Mutations in a minibinder against a bacterial response regulatory domain-containing protein

The target was a response regulatory domain-containing protein from bacteria.

Target sequence: MGPSIVIVDDHPAIVDGVRAWCARAEPEIRVLASGARVEVALEEPAADAVVLDLQLGSGSPAYGDLARLVDAGRRVVVYSQHADSDTALRCLELGAATYLTKAEGPEHLIPALRAVVQDRPYTPPVLGGAMAADPRPDRPVLSEREREVLLAWFESDSKQLVAQRFHLSVKTVDTYIGRVRIKYADAGRPATTKAALVARALQDGLIDLAGL

Starting binder sequence: SPREARIKMLHDLIVDSFSELAPENGDKDLARRLGKKVEKAAKKVREAIDPKEQLIIMAKLLIELNDN

The predicted pose of the binder on its target:
């Protein structure tokens, strides 16, 4: 079965263009819903990814909507008019799976969606430039929910118990863990095993040994 | 207890890491070097009275075994 998405964008021409590209993709990318409000994506929890426009009718970027989708366990591809490094990095810090400008859409949107639904990194040119110029350390930024799920999984060794604790599906727990792996790979510190992820978390101070 | 659970988690992950790095039919010199590191850490853990110190020693070993 081909991957599925929801498009959150209030520009009909943008939505039409993305739908056309998705329809021609091989395998086809199914667009389950589209609309101007983030609730359209929240009402489609089965979709593999969300394409989110930052300019949803207000004057300020929709960072709150991005955070809501990430907290709900969604893979979010931000699809934005903004090409500036600060916007791209901020979206990454909030937990976006990747960031594209609309100018990059024709060449990069479909490859990004394919990578993101497989939890593989995809770094388009604007995001790549922003990351290369960023003086920050090689410590990935995990969302609060990603951190909570990861640490609970380390202790219980059961994704089912973690899912039960946080009122999530096992698929959503897998999604969070996969995103953490992608973030470490993007930082040049790949961690393909649980042991490697625990090692990374220890190095980065995510596990509090003093409080034991 | 939470502390005992954390010690067990680190122990199991160390064992898993060693098994992956030093498989039975793999490089015997590498297996010997890694085994010495594990034995040295195990001695330090046995000598430590404070469970926090034990966790720190085990965490350092796990990091070392998984450092690319």
């Amino acid at each position: 079965m081909g991957p599925s998405i929801v498009i959150v964008d209030d520009h009909p021409a943008i939505v039409d263009g993305v739908r056309a590209w998705c329809a021609r993709a091989e395998p086809e990318i199914r667009v389950l819903a589209s609309g101007a409000r983030v609730e359209v994506a929240l009402e489609e929890p089965a979709a593999d990814a969300v394409v989110l426009d930052l300019q949803l009718g207000s004057g300020s970027p929709a960072y709150g909507d991005l955070a809501r989708l990430v907290d709900a366990g969604r893979r979010v591809v931000v699809y934005s008019q903004h090409a500036d490094s600060d916007t791209a990095l901020r979206c990454l810090e909030l937990g976006a799976a990747t960031y594209l400008t609309k100018a990059e859409g024709p060449e990069h949107l479909i490859p990004a969606l394919r990578a993101v639904v497989q939890d593989r990194p995809y770094t388009p040119p604007v995001l790549g430039g922003a990351m290369a110029a960023d003086p920050r350390p090689d410590r990935p930024v995990l969302s609060e929910r990603e951190r909570e799920v990861l640490l609970a999984w380390f202790e219980s060794d059961s994704k089912q118990l973690v899912a039960q604790r946080f009122h999530l599906s096992v698929k959503t727990v897998d999604t969070y863990i996969g995103r953490v792996r992608i973030k470490y790979a993007d930082a040049g510190r790949p961690a393909t095993t649980k042991a490697a992820l625990v090692a990374r978390a220890l190095q980065d101070g995510l596990i509090d040994l003093a409080g034991l | 207890s939470p502390r005992e659970a954390r010690i067990k988690m680190l122990h199991d992950l160390i064992v898993d890491s060693f098994s992956e790095l030093a498989p039975e039919n793999g490089d015997k010199d590498l297996a010997r070097r890694l085994g010495k590191k594990v034995e040295k850490a195990a001695k330090k853990v046995r000598e430590a009275i404070d469970p926090k110190e034990q966790l720190i020693i085990m965490a350092k070993l796990l990091i070392e075994l998984n450092d690319n």

All structures and binding effects described here were computed, and none should be taken as an experimental finding.

The first design combined R6V in binder helix 1 with I56V, L62I and I63V in helix 3. In this variant, predicted binding was much weaker than in the starting design, which remained the reference. R6 had formed a salt bridge with target E155, while L62 had rested on target V198 and I63 on target A199, L202 and Q203. Shorter or differently branched side chains may have fitted this surface poorly, but no reliable pose emerged.

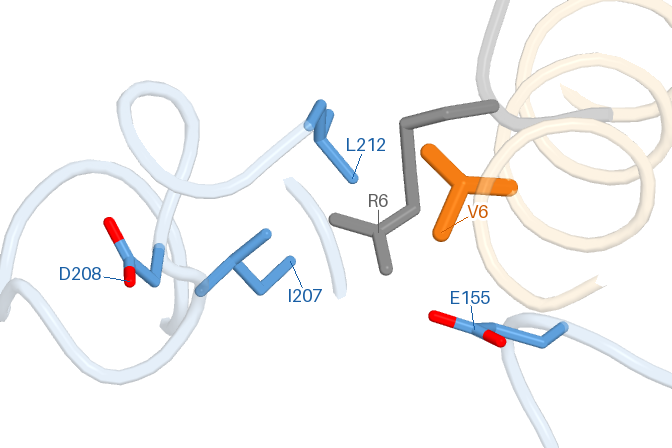
R6V overlaid on the earlier pose, with the old side chain gray, the new one orange and target E155, I207, D208 and L212 blue. In every panel, a dashed line is a polar contact in that particular model; some don't hold up in repeat predictions, and the text doesn't count them.

The model suggested that P2R, A5R, L10Y and N66Y together greatly enhanced recognition of the target. In helix 1, L10 had only grazed target L202, whereas Y10 packed against target V198 and L212. In helix 3, Y66 kept the asparagine's contacts with target A195 and A196 and its backbone hydrogen bond to target R200, and added target A199. Binder E20 also gained a hydrogen bond to target T193. Neither arginine made a steady contact, so the tyrosines plausibly helped by covering nonpolar surface. All four mutations were carried forward in the new reference.

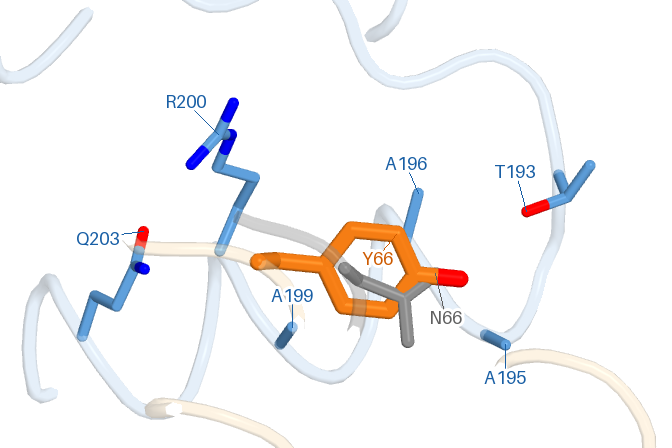
N66Y beside target A195, A196, A199 and R200.

With Y10M and I63L present, the binder's hold was predicted to loosen sharply. Methionine removed the ring that had lain against target V198 and L212, and leucine moved the branch point of the side chain touching target L202 and Q203. The complex could not be modelled confidently, which hinted that hydrophobicity alone was not enough at one or both positions.

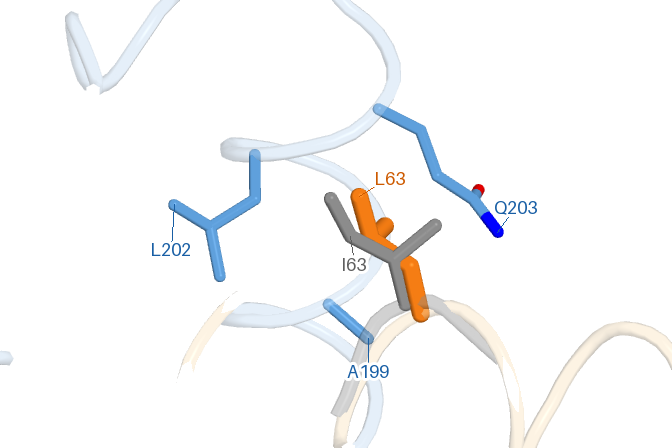
I63L overlaid on the earlier pose, near target A199, L202 and Q203.

With R6L, L13H, I56E and A59L, computed binding went far down. Binder L13 had nestled against target K194, A195 and V198, and binder A59 against target L202. No dependable pose was found, but a polar histidine on a largely nonpolar patch, a charge near target L209 and L212, and extra bulk at position 59 were all possible causes.

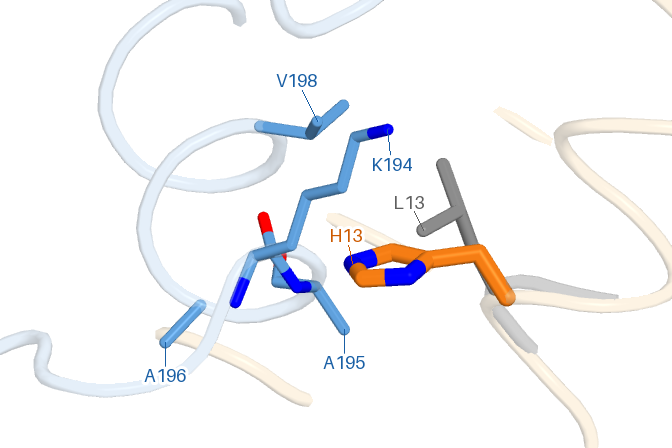
L13H overlaid on the earlier pose, near target K194, A195 and V198.

For Y10F with the reversion Y66N, the model returned severely impaired binding. Lacking the hydroxyl, F10 only brushed target V198 and L202 and no longer reached target L212. N66 kept the backbone hydrogen bond to target R200 but lost target A195. Packing thinned at both sites, so the loss could not be assigned to either alone.

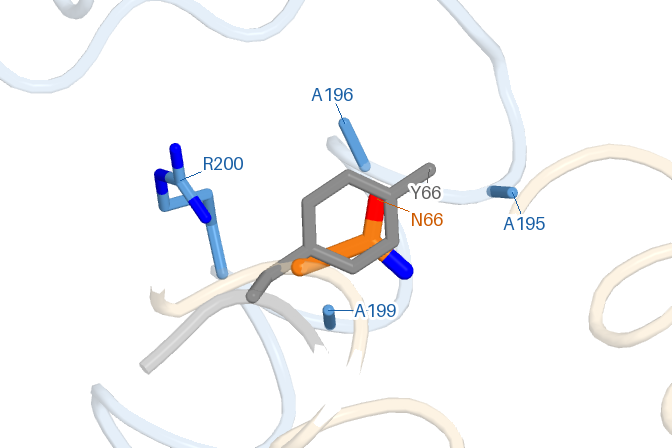
Y66N near target A195, A196, A199 and R200, with the old binder overlaid on the new pose.

Following L55F, A59L, L62H and Y66A, expected affinity decreased steeply relative to the reference. All four lay on the binding face of helix 3, where L55 had met target L212 and L62 had covered target V198, A199 and L202. The binder could not be placed with confidence. Crowding at 55 and 59, polarity at 62 and the missing ring at 66 could each have contributed.

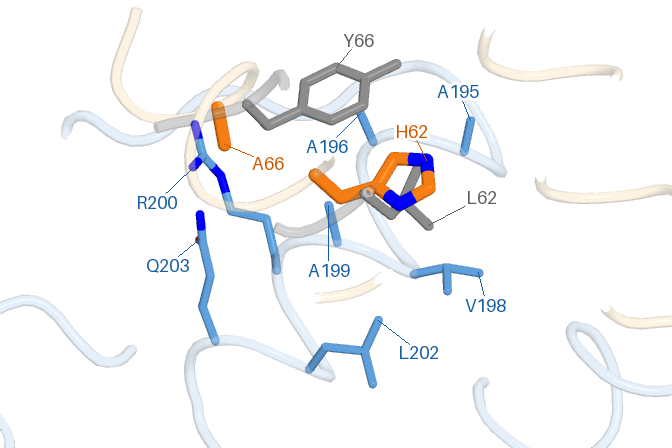
Y66A and L62H overlaid on the earlier pose, near target A195, A196, V198, A199 and L202.

In the design carrying just L55F and A59L, the modelled interaction was much weaker than in the reference. It too lacked a credible pose, even with L62 and Y66 intact. Both mutations kept hydrophobic character while adding volume, suggesting limited room against target L212, L202 or both.

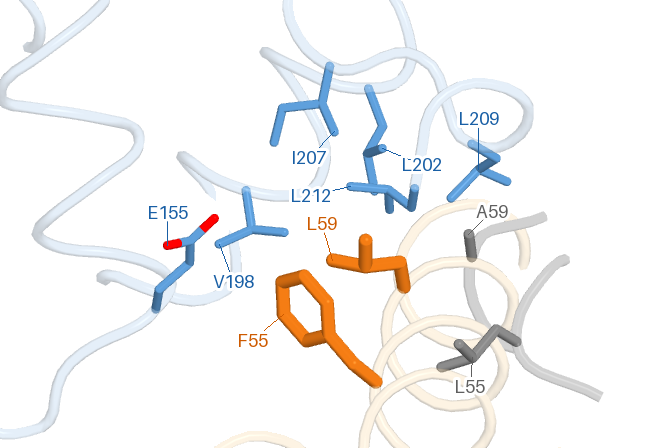
A59L and L55F beside target L202, I207, L209 and L212.

The model indicated that R5E, M9R, Y10L and Y66A strongly hindered recognition. The binder shifted, leaving L10 against target I207 and L212 and A66 against only target A196, while E5 and R9 found no steady partner. Binder R6 lost its salt bridge to target E155, and binder L13 left target K194. New contacts, such as binder I14 on target L202, apparently did not compensate.

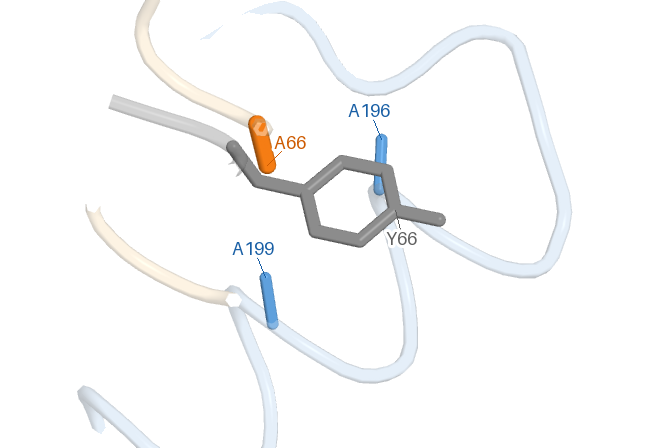
Y66A near target A196 and A199, with the old binder overlaid on the new pose.

Given R6Y, A59V, I63F and Y66W, the binder's grip was expected to slacken greatly. These mutations removed the charge paired with target E155 and enlarged three side chains facing the target helix from A195 to Q203. Overpacking was a reasonable explanation, though there was no trustworthy pose to check it against.

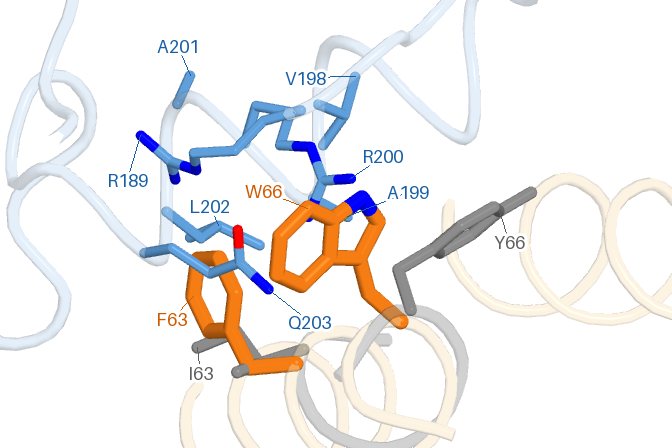
Y66W and I63F overlaid on the earlier pose, near target A199, R200, L202 and Q203.

With R6P, L13K, S17E and A59L, predicted binding fell a long way. The binding mode was unresolved, leaving only chemical inference. Proline tends to disrupt a helix, K13 and E17 put charges where the binder had approached target A195, and L59 again added bulk opposite target L202.

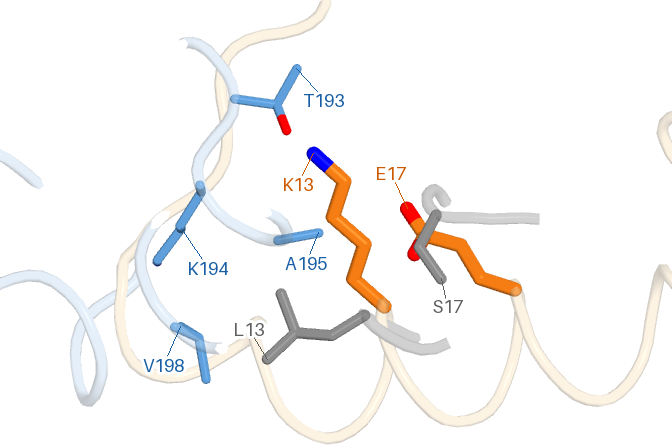
L13K and S17E overlaid on the earlier pose, near target T193, K194, A195 and V198.

For R3Y, I7V, K8A and S17A, the prediction was essentially unaltered binding. R3 had hydrogen-bonded to the backbone of target L212, which Y3 merely skimmed. Binder positions 7 and 8 had no lasting contacts before or after, and position 17 still lightly touched target A195. The backbone hydrogen bond from Y66 to target R200 also disappeared, so neither hydrogen bond seemed essential. The reference was kept.

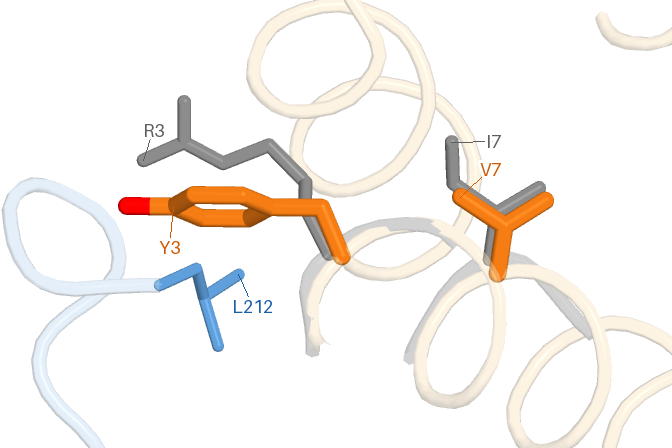
R3Y and I7V shown with target L212.

After M9I and L13M, computed affinity decreased sharply from that of the reference. I9 packed against target E155, while M13 kept target V198 but traded target K194 and A195 for F154 and I207. Binder E20 also lost its hydrogen bond to target T193. Helix 1 may thus have lost its footing on the target's T193 to A195 stretch.

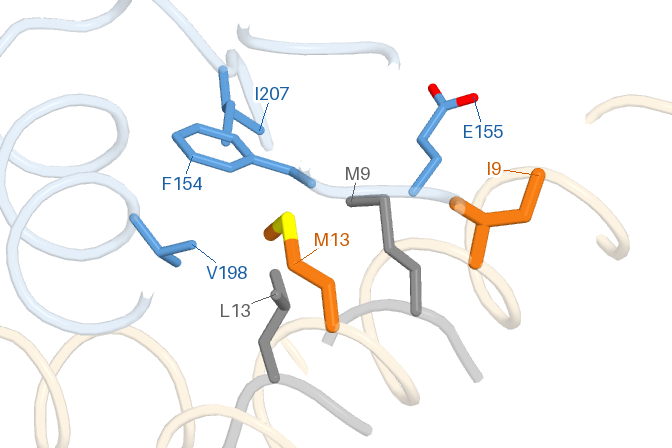
L13M and M9I near target F154, E155, V198 and I207, with the old binder overlaid on the new pose.

In the R5E and Y10L design, the predicted association was far weaker than in the reference. L10 made no steady contact where tyrosine had covered target V198 and L212, and binder R3 lost its hydrogen bond to target L212. Position 5 had no stable partner in either design, making the lost ring the likelier cause, although the charge reversal could have acted at a distance.

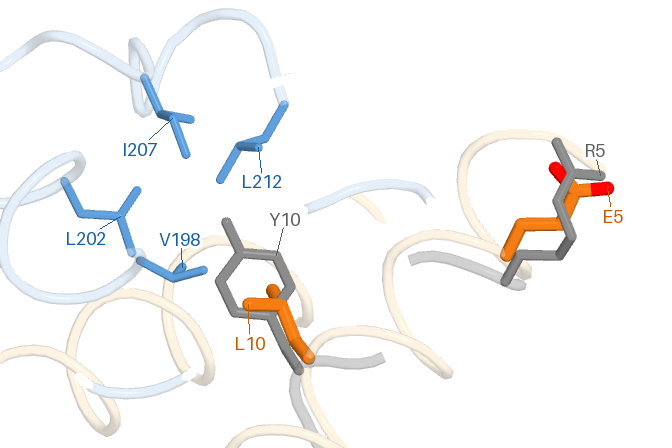
Y10L and R5E shown with target V198, L202, I207 and L212.

The model suggested that S17G and D67R greatly hindered recognition. G17 lay loosely by target A195, A196 and A199, and R67 lost the aspartate's faint contact with target Q203. The binder shifted, taking L55 off target L212 and L62 off target V198, while Y10 gained target I207 and L209. Glycine may have made helix 1 more flexible, since the mutated residues' own contacts explained little.

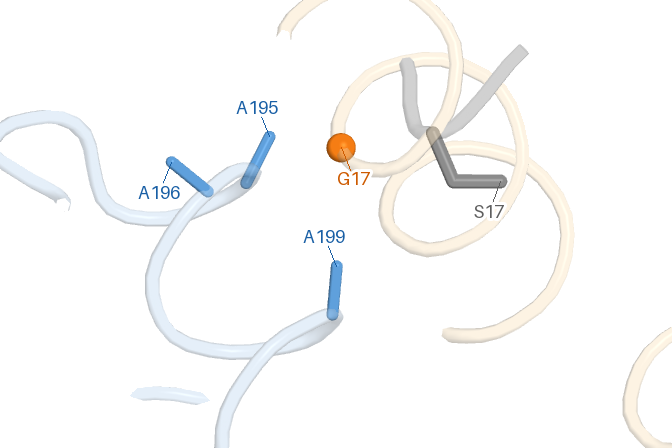
S17G near target A195, A196 and A199, with the old binder overlaid on the new pose.

With R6L and S17A in place, the binder's hold was predicted to tighten. L6 packed against target E155, binder R2 took over the salt bridge to that glutamate, and binder M9 gained target S156. A17 still only grazed target A195, though alanine may have steadied the helix. These gains apparently outweighed some lost packing, including that of Y10 on target L212. Both mutations were carried forward in the new reference.

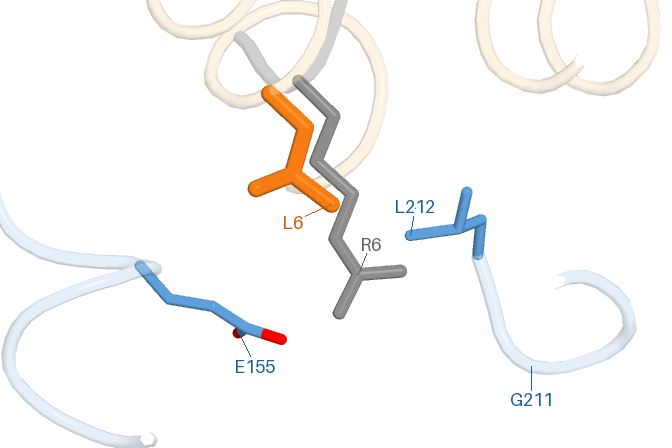
R6L beside target E155, G211 and L212.

With A59L and L62F, modelled binding dropped far below that of the new reference. A59 had sat against target L202, and L62 against target V198 and A199. As in every earlier design that enlarged position 59, no convincing pose emerged, consistent with helix 3 lying too close to the target to accept more bulk.

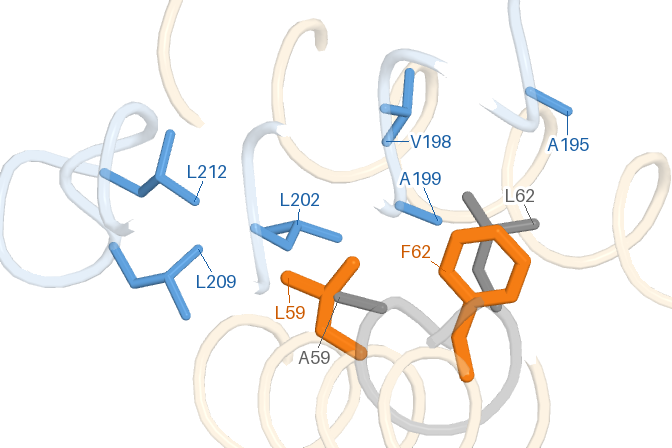
L62F and A59L beside target V198, A199, L202 and L209.

For L6R, M9L, L62W and D67Q, the model gave heavily impaired binding. L6 and M9 had both packed against target E155, with M9 also reaching target S156, whereas D67 had scarcely touched the target. Tryptophan may have been too large for the place L62 occupied on target V198 and A199, but the pose was too uncertain to tell.

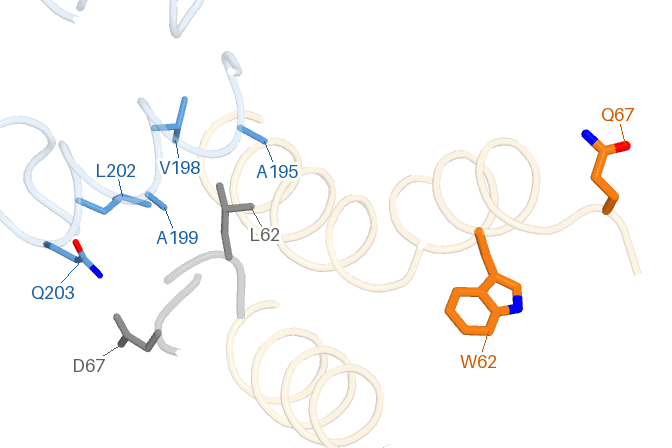
L62W and D67Q overlaid on the earlier pose, near target V198, A199, L202 and Q203.

The best design overall carried P2R, A5R, R6L, L10Y, S17A and N66Y. It had a confidently modelled interface and was predicted to bind far better than the starting design.

Final binder sequence: SRRERLIKMYHDLIVDAFSELAPENGDKDLARRLGKKVEKAAKKVREAIDPKEQLIIMAKLLIELYDN

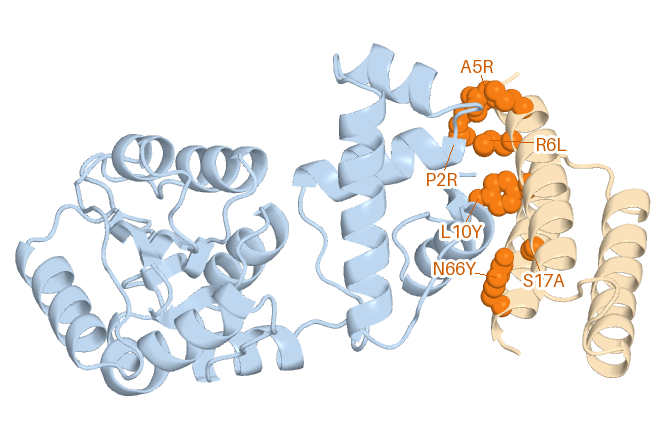
The whole final complex, with the target pale blue, the binder pale orange and side chains that differ from the start as orange spheres.

The predictions favored a closely fitted, mostly nonpolar face against the target helix from K194 to Q203. On binder helix 1, that meant leucine at 13 against target K194, A195 and V198, and tyrosine at 10 against target V198. On helix 3, it meant leucine at 55 against target L212, a small alanine at 59 against target L202, leucine at 62 against target V198 and A199, isoleucine at 63 against target L202 and Q203, and tyrosine at 66 across target A195, A196 and A199.

Around that core, the favored design surrounded target E155 with packing from L6 and M9, a salt bridge from R2 and a hydrogen bond from R5 to its backbone. Binder E20 hydrogen-bonded to target T193, and binder R3 and K52 to the backbones of target L212 and A210, respectively.

The predictions disfavored designs that enlarged binder position 59, put rings at 55, 62 or 63, replaced L13 or either tyrosine, or introduced proline or glycine into helix 1. Because mutations always came in groups, each of these preferences remained an inference from combinations.